# Fitting a minibinder to a DUF3783 protein

A phenylalanine next to a tryptophan, on a loop that also carries a proline and a histidine, is the landmark of this binding site. The target is a DUF3783 domain-containing protein from Lachnospiraceae, and its partner is an 80-residue minibinder.

Target sequence: MGQTVLCFRLSKEKEQAVEIVCRKLGIRQRKVTGGEYNQKLGYLAGIAGFNKEPGASVKGALSGEMLVFSGIDSDGVDAFLAAYKQTGAAPIGLKAVLTPHNVFWSVEQLYQELMKEHVMFQKGF

Starting binder: QEPLIYAFLDDDDDDDDYYIYVYFEYAEEDFRRIIEFMRSLNGRERIYFLQFLAQSIRNVYSARYRLLLRIRRRRRRRRR

A model of the two together, with the target as the first chain:
């Protein structure tokens, strides 16, 4: 299982910054398209046994940007974040790690959960 | 029950914008889902998926993932 960063709805500047970092660190970047937001994260990350779901996602499934780290440990995530800061691009607020829990979730499901947790976290409580 | 969420603290900057969310809490339904998924796999696929499980557990086991327990504790605080 290799190291992958899944990108969702990033601006051109942020996408280029991620590309630079991934190339530097030997991480595979996958730019997930809007038609794929109904797919399971395991499928998009290339985890064995996950098959493509039929159909395409609906418009507006995600209202914002997101990153997902697959196969990358905490030291690797630290290295990614440090290199990303050096590009000068603005921070990406929603970031998650692929786990045995969320590997079965669709992109839409993960985004909704991250938005709920992100809002509560930013309120400082 | 309650999800476990991990956040990486920001490094040397004064900015708190670098949070990573990690879901690590498993309910009985999650174990059942994993077992059912593995039943649908051939032998090679099962080996690779088990490697993913093992690696994912090791990756979440790091000391930095433990910081989320403090953040979740603030959210779960019993009555205020």
């Amino acid at each position: 299982m290799g190291q992958t960063v899944l990108c969702f709805r990033l601006s051109k500047e942020k996408e280029q910054a991620v590309e630079i970092v991934c190339r530097k660190l030997g991480i595979r970047q996958r730019k997930v398209t809007g038609g794929e937001y109904n797919q399971k994260l395991g499928y998009l990350a290339g985890i064995a046994g996950f098959n493509k779901e039929p159909g395409a996602s609906v418009k507006g499934a995600l209202s914002g940007e997101m990153l997902v780290f697959s196969g990358i440990d905490s030291d690797g995530v630290d290295a990614f974040l440090a290199a990303y800061k050096q590009t000068g691009a603005a921070p990406i607020g929603l970031k998650a790690v692929l786990t045995p829990h969320n590997v079965f979730w669709s992109v839409e499901q993960l985004y909704q959960e991250l938005m709920k947790e992100h809002v509560m976290f930013q309120k400082g409580f | 029950q309650e999800p476990l969420i991990y956040a990486f603290l920001d490094d040397d900057d004064d900015d708190d914008d670098y949070y990573i969310y990690v879901y690590f809490e498993y309910a009985e339904e999650d174990f059942r889902r994993i077992i059912e998924f593995m039943r649908s796999l051939n032998g090679r696929e099962r080996i690779y998926f088990l490697q993913f499980l093992a690696q994912s557990i090791r990756n979440v086991y790091s000391a930095r993932y433990r910081l989320l327990l403090r953040i979740r504790r603030r959210r779960r605080r019993r009555r205020r």

That phenylalanine, target F104, lies against the binder's first helix. All structures and outcomes here are computed rather than measured, so real binding may differ. Each mutant is made from the best design so far, and every mutation is in the binder.

## 1. Y19→N and R72→N

Binder loop residue Y19 rests on target F121, and R72, in the second helix, forms a salt bridge with target E117. Is predicted binding increased, decreased or unchanged by Y19→N with R72→N?

Essentially unchanged, so the starting design stays. N19 only grazes the target and N72 has no lasting contact. New interactions, including a salt bridge from binder R66 to target D78, may compensate.

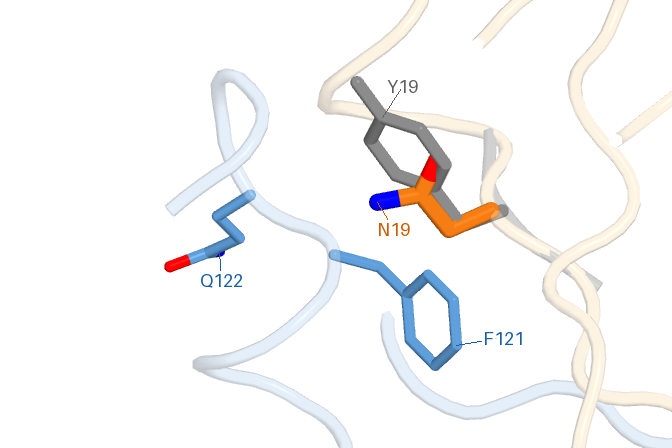
Y19→N near target F121 and Q122, with the old side chain gray, the new one orange and target residues blue. Dashes in these pictures mark polar contacts in a single prediction; the text follows the consensus of the predictions, so the two can differ.

## 2. V22→S, R33→H and I71→R

Binder V22, in the second strand, touches target V97. In the helices, R33 meets target F104 and I71 skims target F125. Is the V22→S, R33→H, I71→R mutant predicted to be a poorer binder?

No, an equivalent one, and it is set aside. The pose shifts: S22 loses V97, H33 keeps F104, and R71 reaches target F121. Gains and losses may cancel.

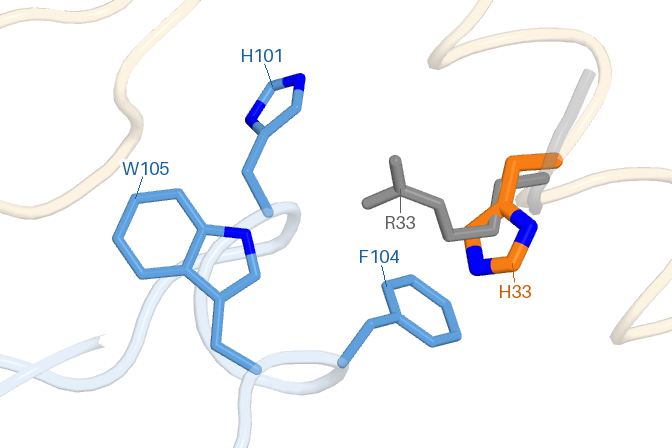
R33→H beside target H101, F104 and W105.

## 3. A63→F

Binder A63, in the second helix, has no consistent contact with the target. Does A63→F give the target a stronger predicted partner?

Yes, a stronger one, and the mutation is kept. F63 lies against target D73, S74, V77 and V97, and nearby binder V60 and R66 gain contacts too. The ring probably fills space that alanine leaves empty, covering the two hydrophobic valines.

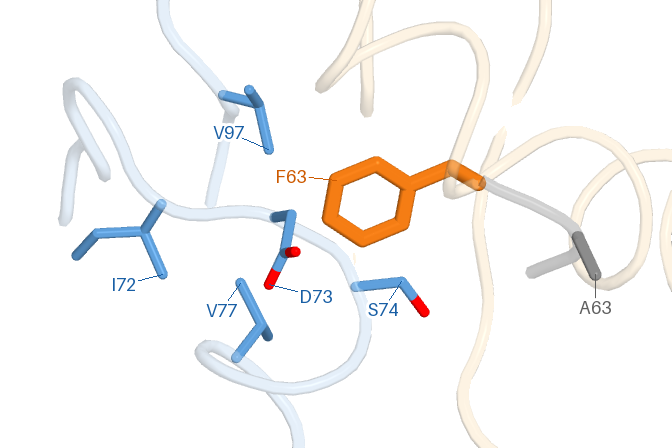
A63→F among target I72, D73, S74, V77 and V97, with the old binder overlaid on the new pose.

## 4. Y19→P and F24→G

In the loops flanking the binder's second strand, Y19 now just brushes target K95 and F24 has no stable target contact. What consequence do Y19→P and F24→G have for modelled binding?

It becomes stronger, and both carry forward. Neither new residue makes much contact, but binder I20 gains target L81 and binder Y23 gains a backbone hydrogen bond to target T99. A rigid proline and a flexible glycine may seat the strand better, though their effects cannot be separated.

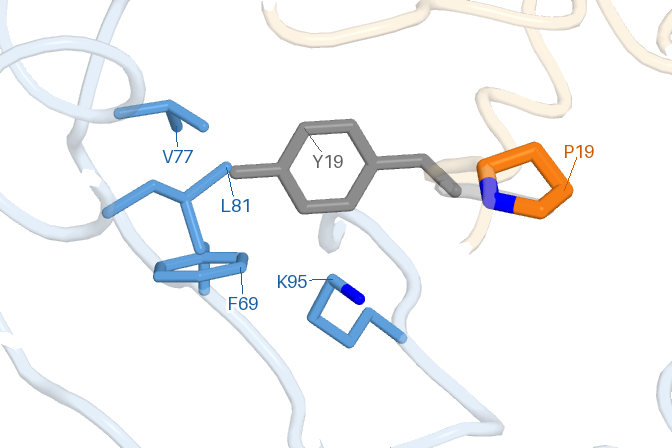
Y19→P with target F69, V77, L81 and K95.

## 5. Y18→P, I20→V and Y26→L

Binder loop residue Y18 touches target P91, G93 and H118, with a backbone hydrogen bond to K95. Strand residue I20 meets target F69, L81, K95 and A96, and loop residue Y26 meets target P100 and H101. Are Y18→P, I20→V and Y26→L together a predicted improvement?

Yes, an improvement, and all three are kept. The smaller residues retain these contacts except H118 and L81. Binder I5 gains target F121, and binder D17 pairs with target K85. Less bulk may allow a closer fit, but no single mutation can take the credit.

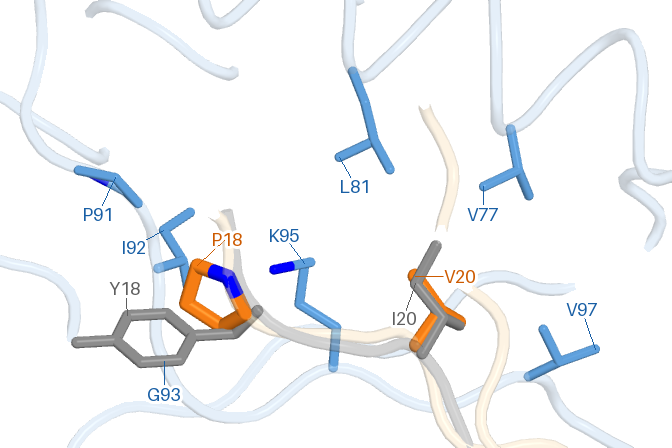
I20→V and Y18→P with target V77, L81, P91, I92, G93, K95 and V97.

## 6. F8→I

Binder F8, in a loop, leans on target L81. Does F8→I increase predicted binding, decrease it or leave it unchanged?

It leaves it about unchanged and is not adopted. I8 loses the contact, which suggests that it contributes little.

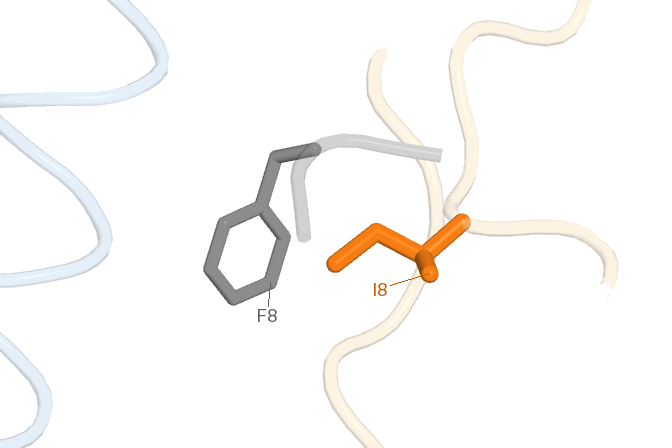
F8→I, with the old binder overlaid on the new pose and no target residue near enough to draw.

## 7. L41→D

Binder L41, in the loop between the helices, covers target G49. Is the L41→D mutant expected to be a poorer binder?

Yes, a poorer one, so leucine stays. D41 has no sustained target contact, and binder F49 trades target I47 for F104. A carboxylate is costly to remove from water, so it probably suits this uncharged patch less well than leucine.

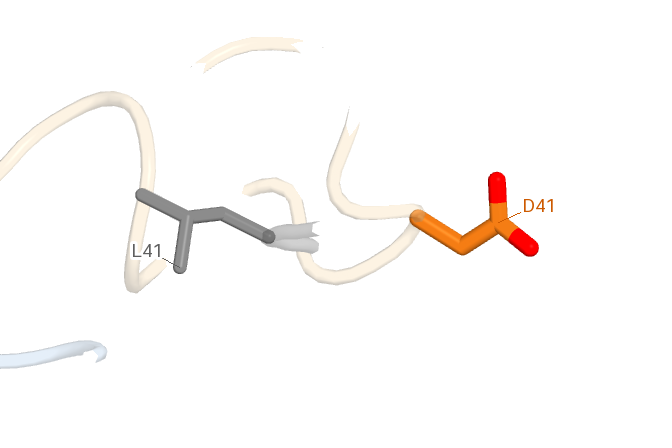
L41→D, with the old binder superimposed on the new pose and no target residue close enough to show.

## 8. P3→K, L26→F and R70→H

In the binder's loops, P3 touches target E117 and L26 touches target P100 and H101. R70, in the second helix, forms a salt bridge with target D78. Do P3→K, L26→F and R70→H make a stronger predicted partner?

No, a weaker one, and all are dropped. K3 moves to target W105, F26 keeps only P100, and H70 loses the bridge. Binder Y6 also lets go of D78. Any of these losses could contribute.

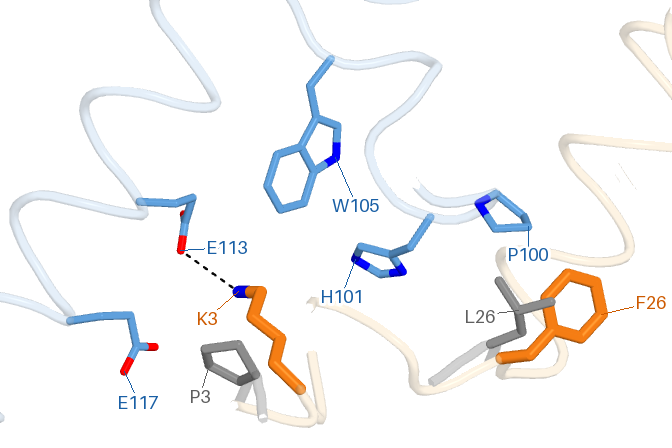
L26→F and P3→K with target P100, H101, W105, E113 and E117.

## 9. S62→E

Binder S62, in the second helix, hydrogen bonds with target S74. What does S62→E do to computed binding?

Very little, and serine stays. E62 gives up that bonding and brings a negative charge close to target D73. Both changes look unfavorable, so the contacts do not explain the tolerance.

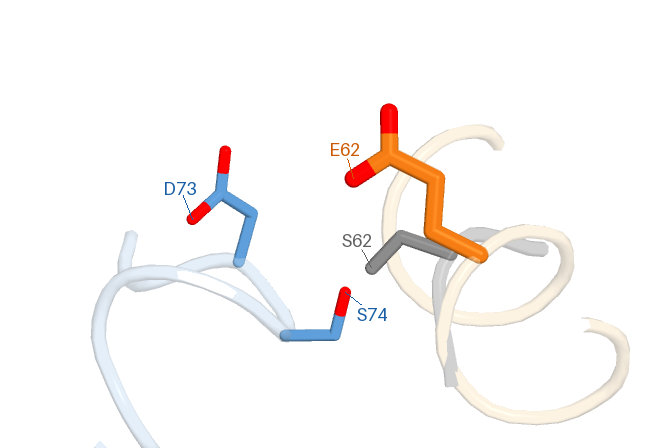
S62→E beside target D73 and S74.

## 10. E25→R and E45→D

Binder loop residue E25 grazes target H101, while E45, in the second helix, skims target A48 and G49. Is E25→R with E45→D predicted to improve on the best design so far?

No, it is roughly equal, and neither is kept. R25 remains marginal, and D45 settles against G49. Both positions seem peripheral to the interface.

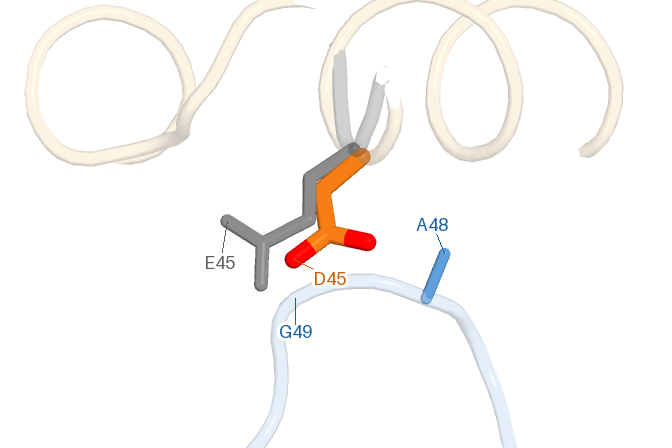
E45→D next to target A48 and G49.

## 11. F49→A

Binder F49, in the second helix, presses against target I47. Is modelled binding increased, decreased or unchanged by F49→A?

Decreased, so phenylalanine stays. A49 no longer holds the target, and binder F52 loses target L98. The ring likely both covers hydrophobic surface and supports its neighbor on the helix.

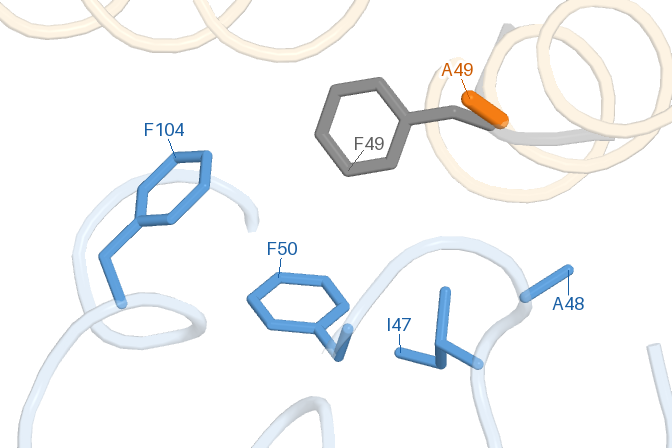
F49→A with target I47, A48, F50 and F104.

## 12. D17→E, F52→W and V60→I

Binder loop residue D17 pairs with target K85. In the second helix, F52 meets target M1, I47, L98 and V103, and V60 meets target T99. Is the D17→E, F52→W, V60→I mutant a poorer predicted binder?

No, an equivalent one, and it is not carried forward. E17 switches its salt bridge to target K95, W52 exchanges M1 for target T99 and P100, and I60 keeps T99. Each residue grows but keeps its chemical character, which may explain the tolerance.

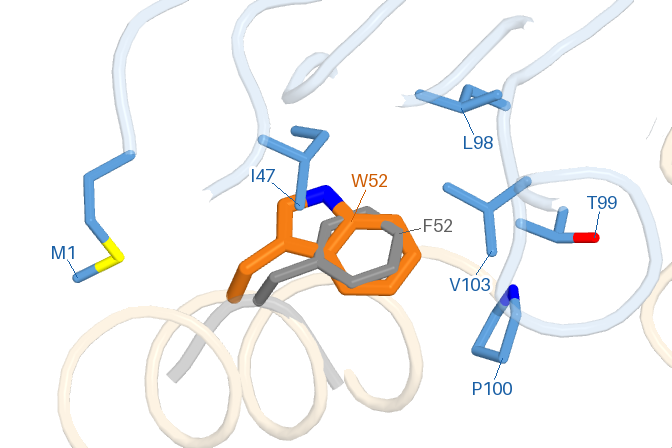
F52→W among target M1, I47, L98, T99, P100 and V103.

## 13. V20→F and D30→T

Binder V20, in the second strand, sits against target F69, K95 and A96. D30, in the first helix, touches and hydrogen bonds to target H101. Are V20→F and D30→T expected to give the target a stronger partner?

No, a far weaker one, and both are discarded. T30 preserves the interactions with H101, whereas F20 loses its contacts and binder I5 loses target F121. A ring too large for the valine's space is the likelier cause, although neither mutation is tested alone.

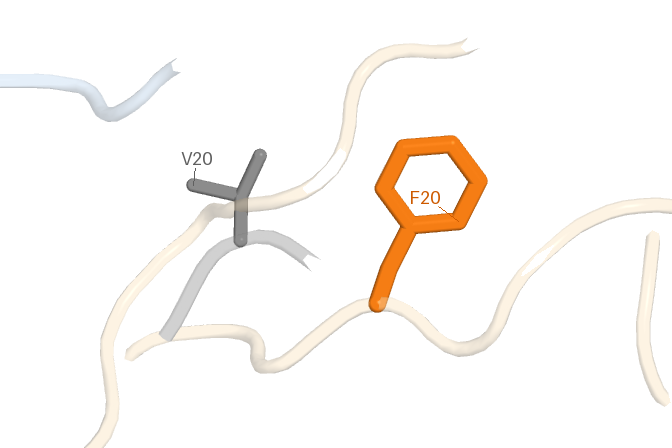
V20→F, with the old binder laid over the new pose and no target residue within drawing range.

## 14. D30→E, R33→N and F37→M

Along the binder's first helix, D30 hydrogen bonds to target H101, R33 touches target F104, and F37 spans target G49, F50 and F104. How do D30→E, R33→N and F37→M affect predicted binding?

It is about unchanged, and none is kept. E30 loses the hydrogen bond, but all three touch the same target residues as before. Covering this surface may matter more than the exact side chains.

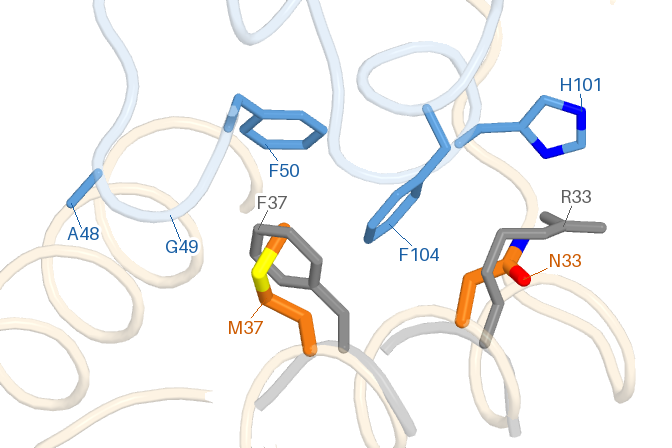
F37→M and R33→N with target A48, G49, F50, H101 and F104.

## 15. R66→K

Binder R66, in the second helix, touches target S74 and forms salt bridges with target D75 and D78. Is R66→K a predicted improvement?

No, it is roughly equal, so arginine stays. K66 makes the same contacts, suggesting that either long, positive side chain suits this acidic patch.

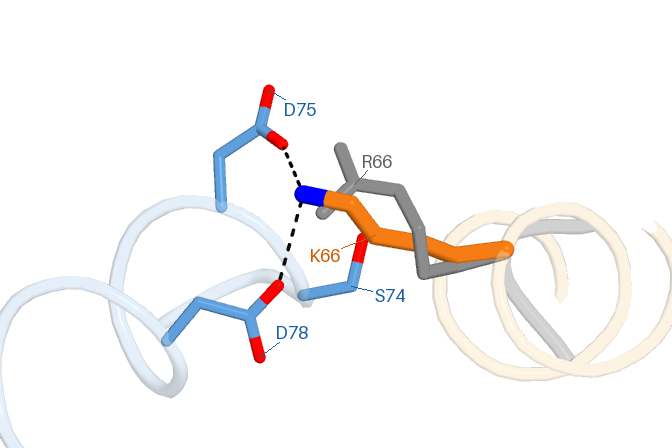
R66→K facing target S74, D75 and D78.

## 16. E25→T and L41→E

In the binder's loops, E25 brushes target H101 and L41 rests on target G49. Is computed binding increased, decreased or unchanged by E25→T with L41→E?

Decreased, and both are dropped. T25 gains a backbone hydrogen bond to H101 and E41 still reaches G49, but binder P3, I5 and Y6 lose contacts. Given L41→D, the negative charge at 41 is the main suspect, though T25 cannot be excluded.

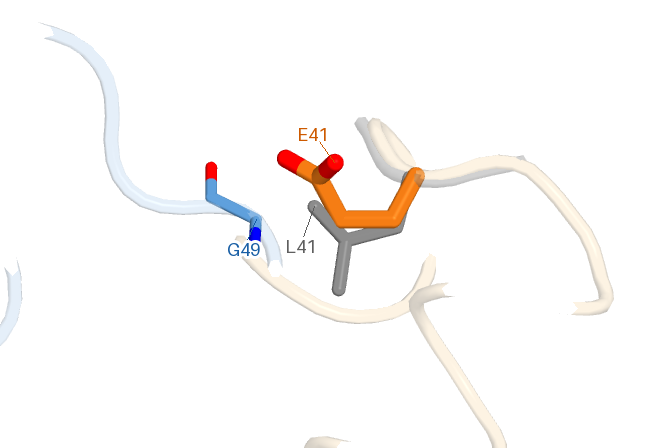
L41→E beside target G49.

## 17. V22→I and I57→T

Binder V22, in the second strand, contacts target V97, and I57, in the second helix, lightly touches target P100. Is the V22→I, I57→T mutant predicted to bind more poorly?

No, about equally, and it is not adopted. I22 keeps V97 and T57 still skims P100, so the interface appears little disturbed.

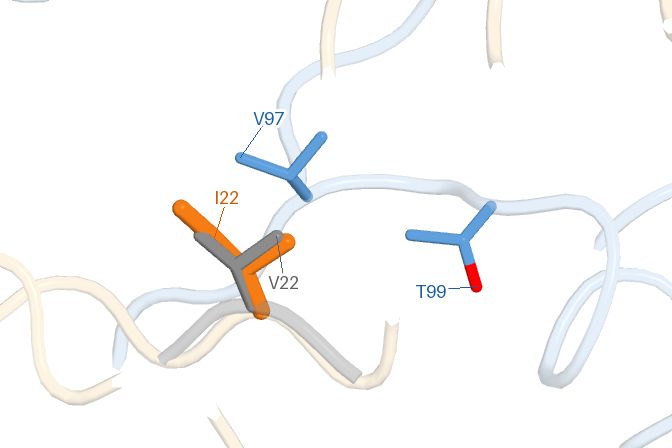
V22→I near target V97 and T99.

## What this target wants from a binder

The best design overall is mutant 5, which carries Y18→P, Y19→P, I20→V, F24→G, Y26→L and A63→F. It is predicted to bind far better than the start, and its interface is modelled with confidence.

Final binder: QEPLIYAFLDDDDDDDDPPVYVYGELAEEDFRRIIEFMRSLNGRERIYFLQFLAQSIRNVYSFRYRLLLRIRRRRRRRRR

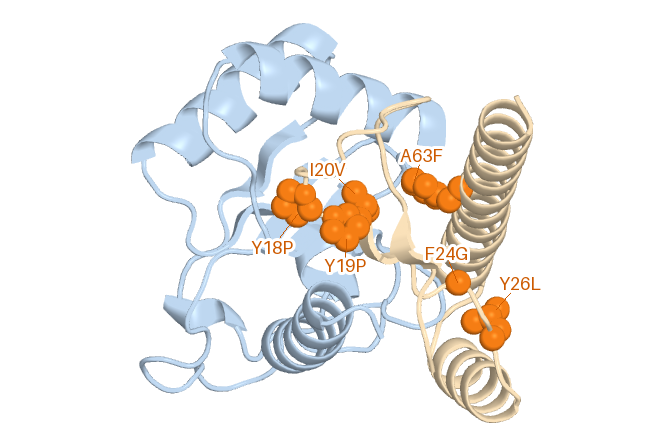
The final complex, with the target pale blue, the binder pale orange and side chains that differ from the start as orange spheres.

The predictions favor a central binder strand in which Y21 pairs backbone to backbone with target K95 and V97. A compact hydrophobic residue suits binder position 20, and either valine or isoleucine maintains the contact at 22. Prolines at 18 and 19, valine at 20, glycine at 24 and leucine at 26 are favored as parts of combined changes.

Around that strand, they favor hydrophobic cover: an aromatic ring at binder 63 over target V77 and V97, phenylalanine at 49 against target I47, and leucine at 41 on target G49. Binder 52 accommodates either phenylalanine or tryptophan near target L98 and V103, and the first helix tolerates different side chains over target F104. Arginine or lysine at binder 66 complements target D75 and D78.

The predictions disfavor an acid at binder 41, alanine at 49 and, probably most strongly, a bulky ring at 20. They also disfavor combining P3→K, L26→F and R70→H, which gives up contacts with target E117, H101 and D78.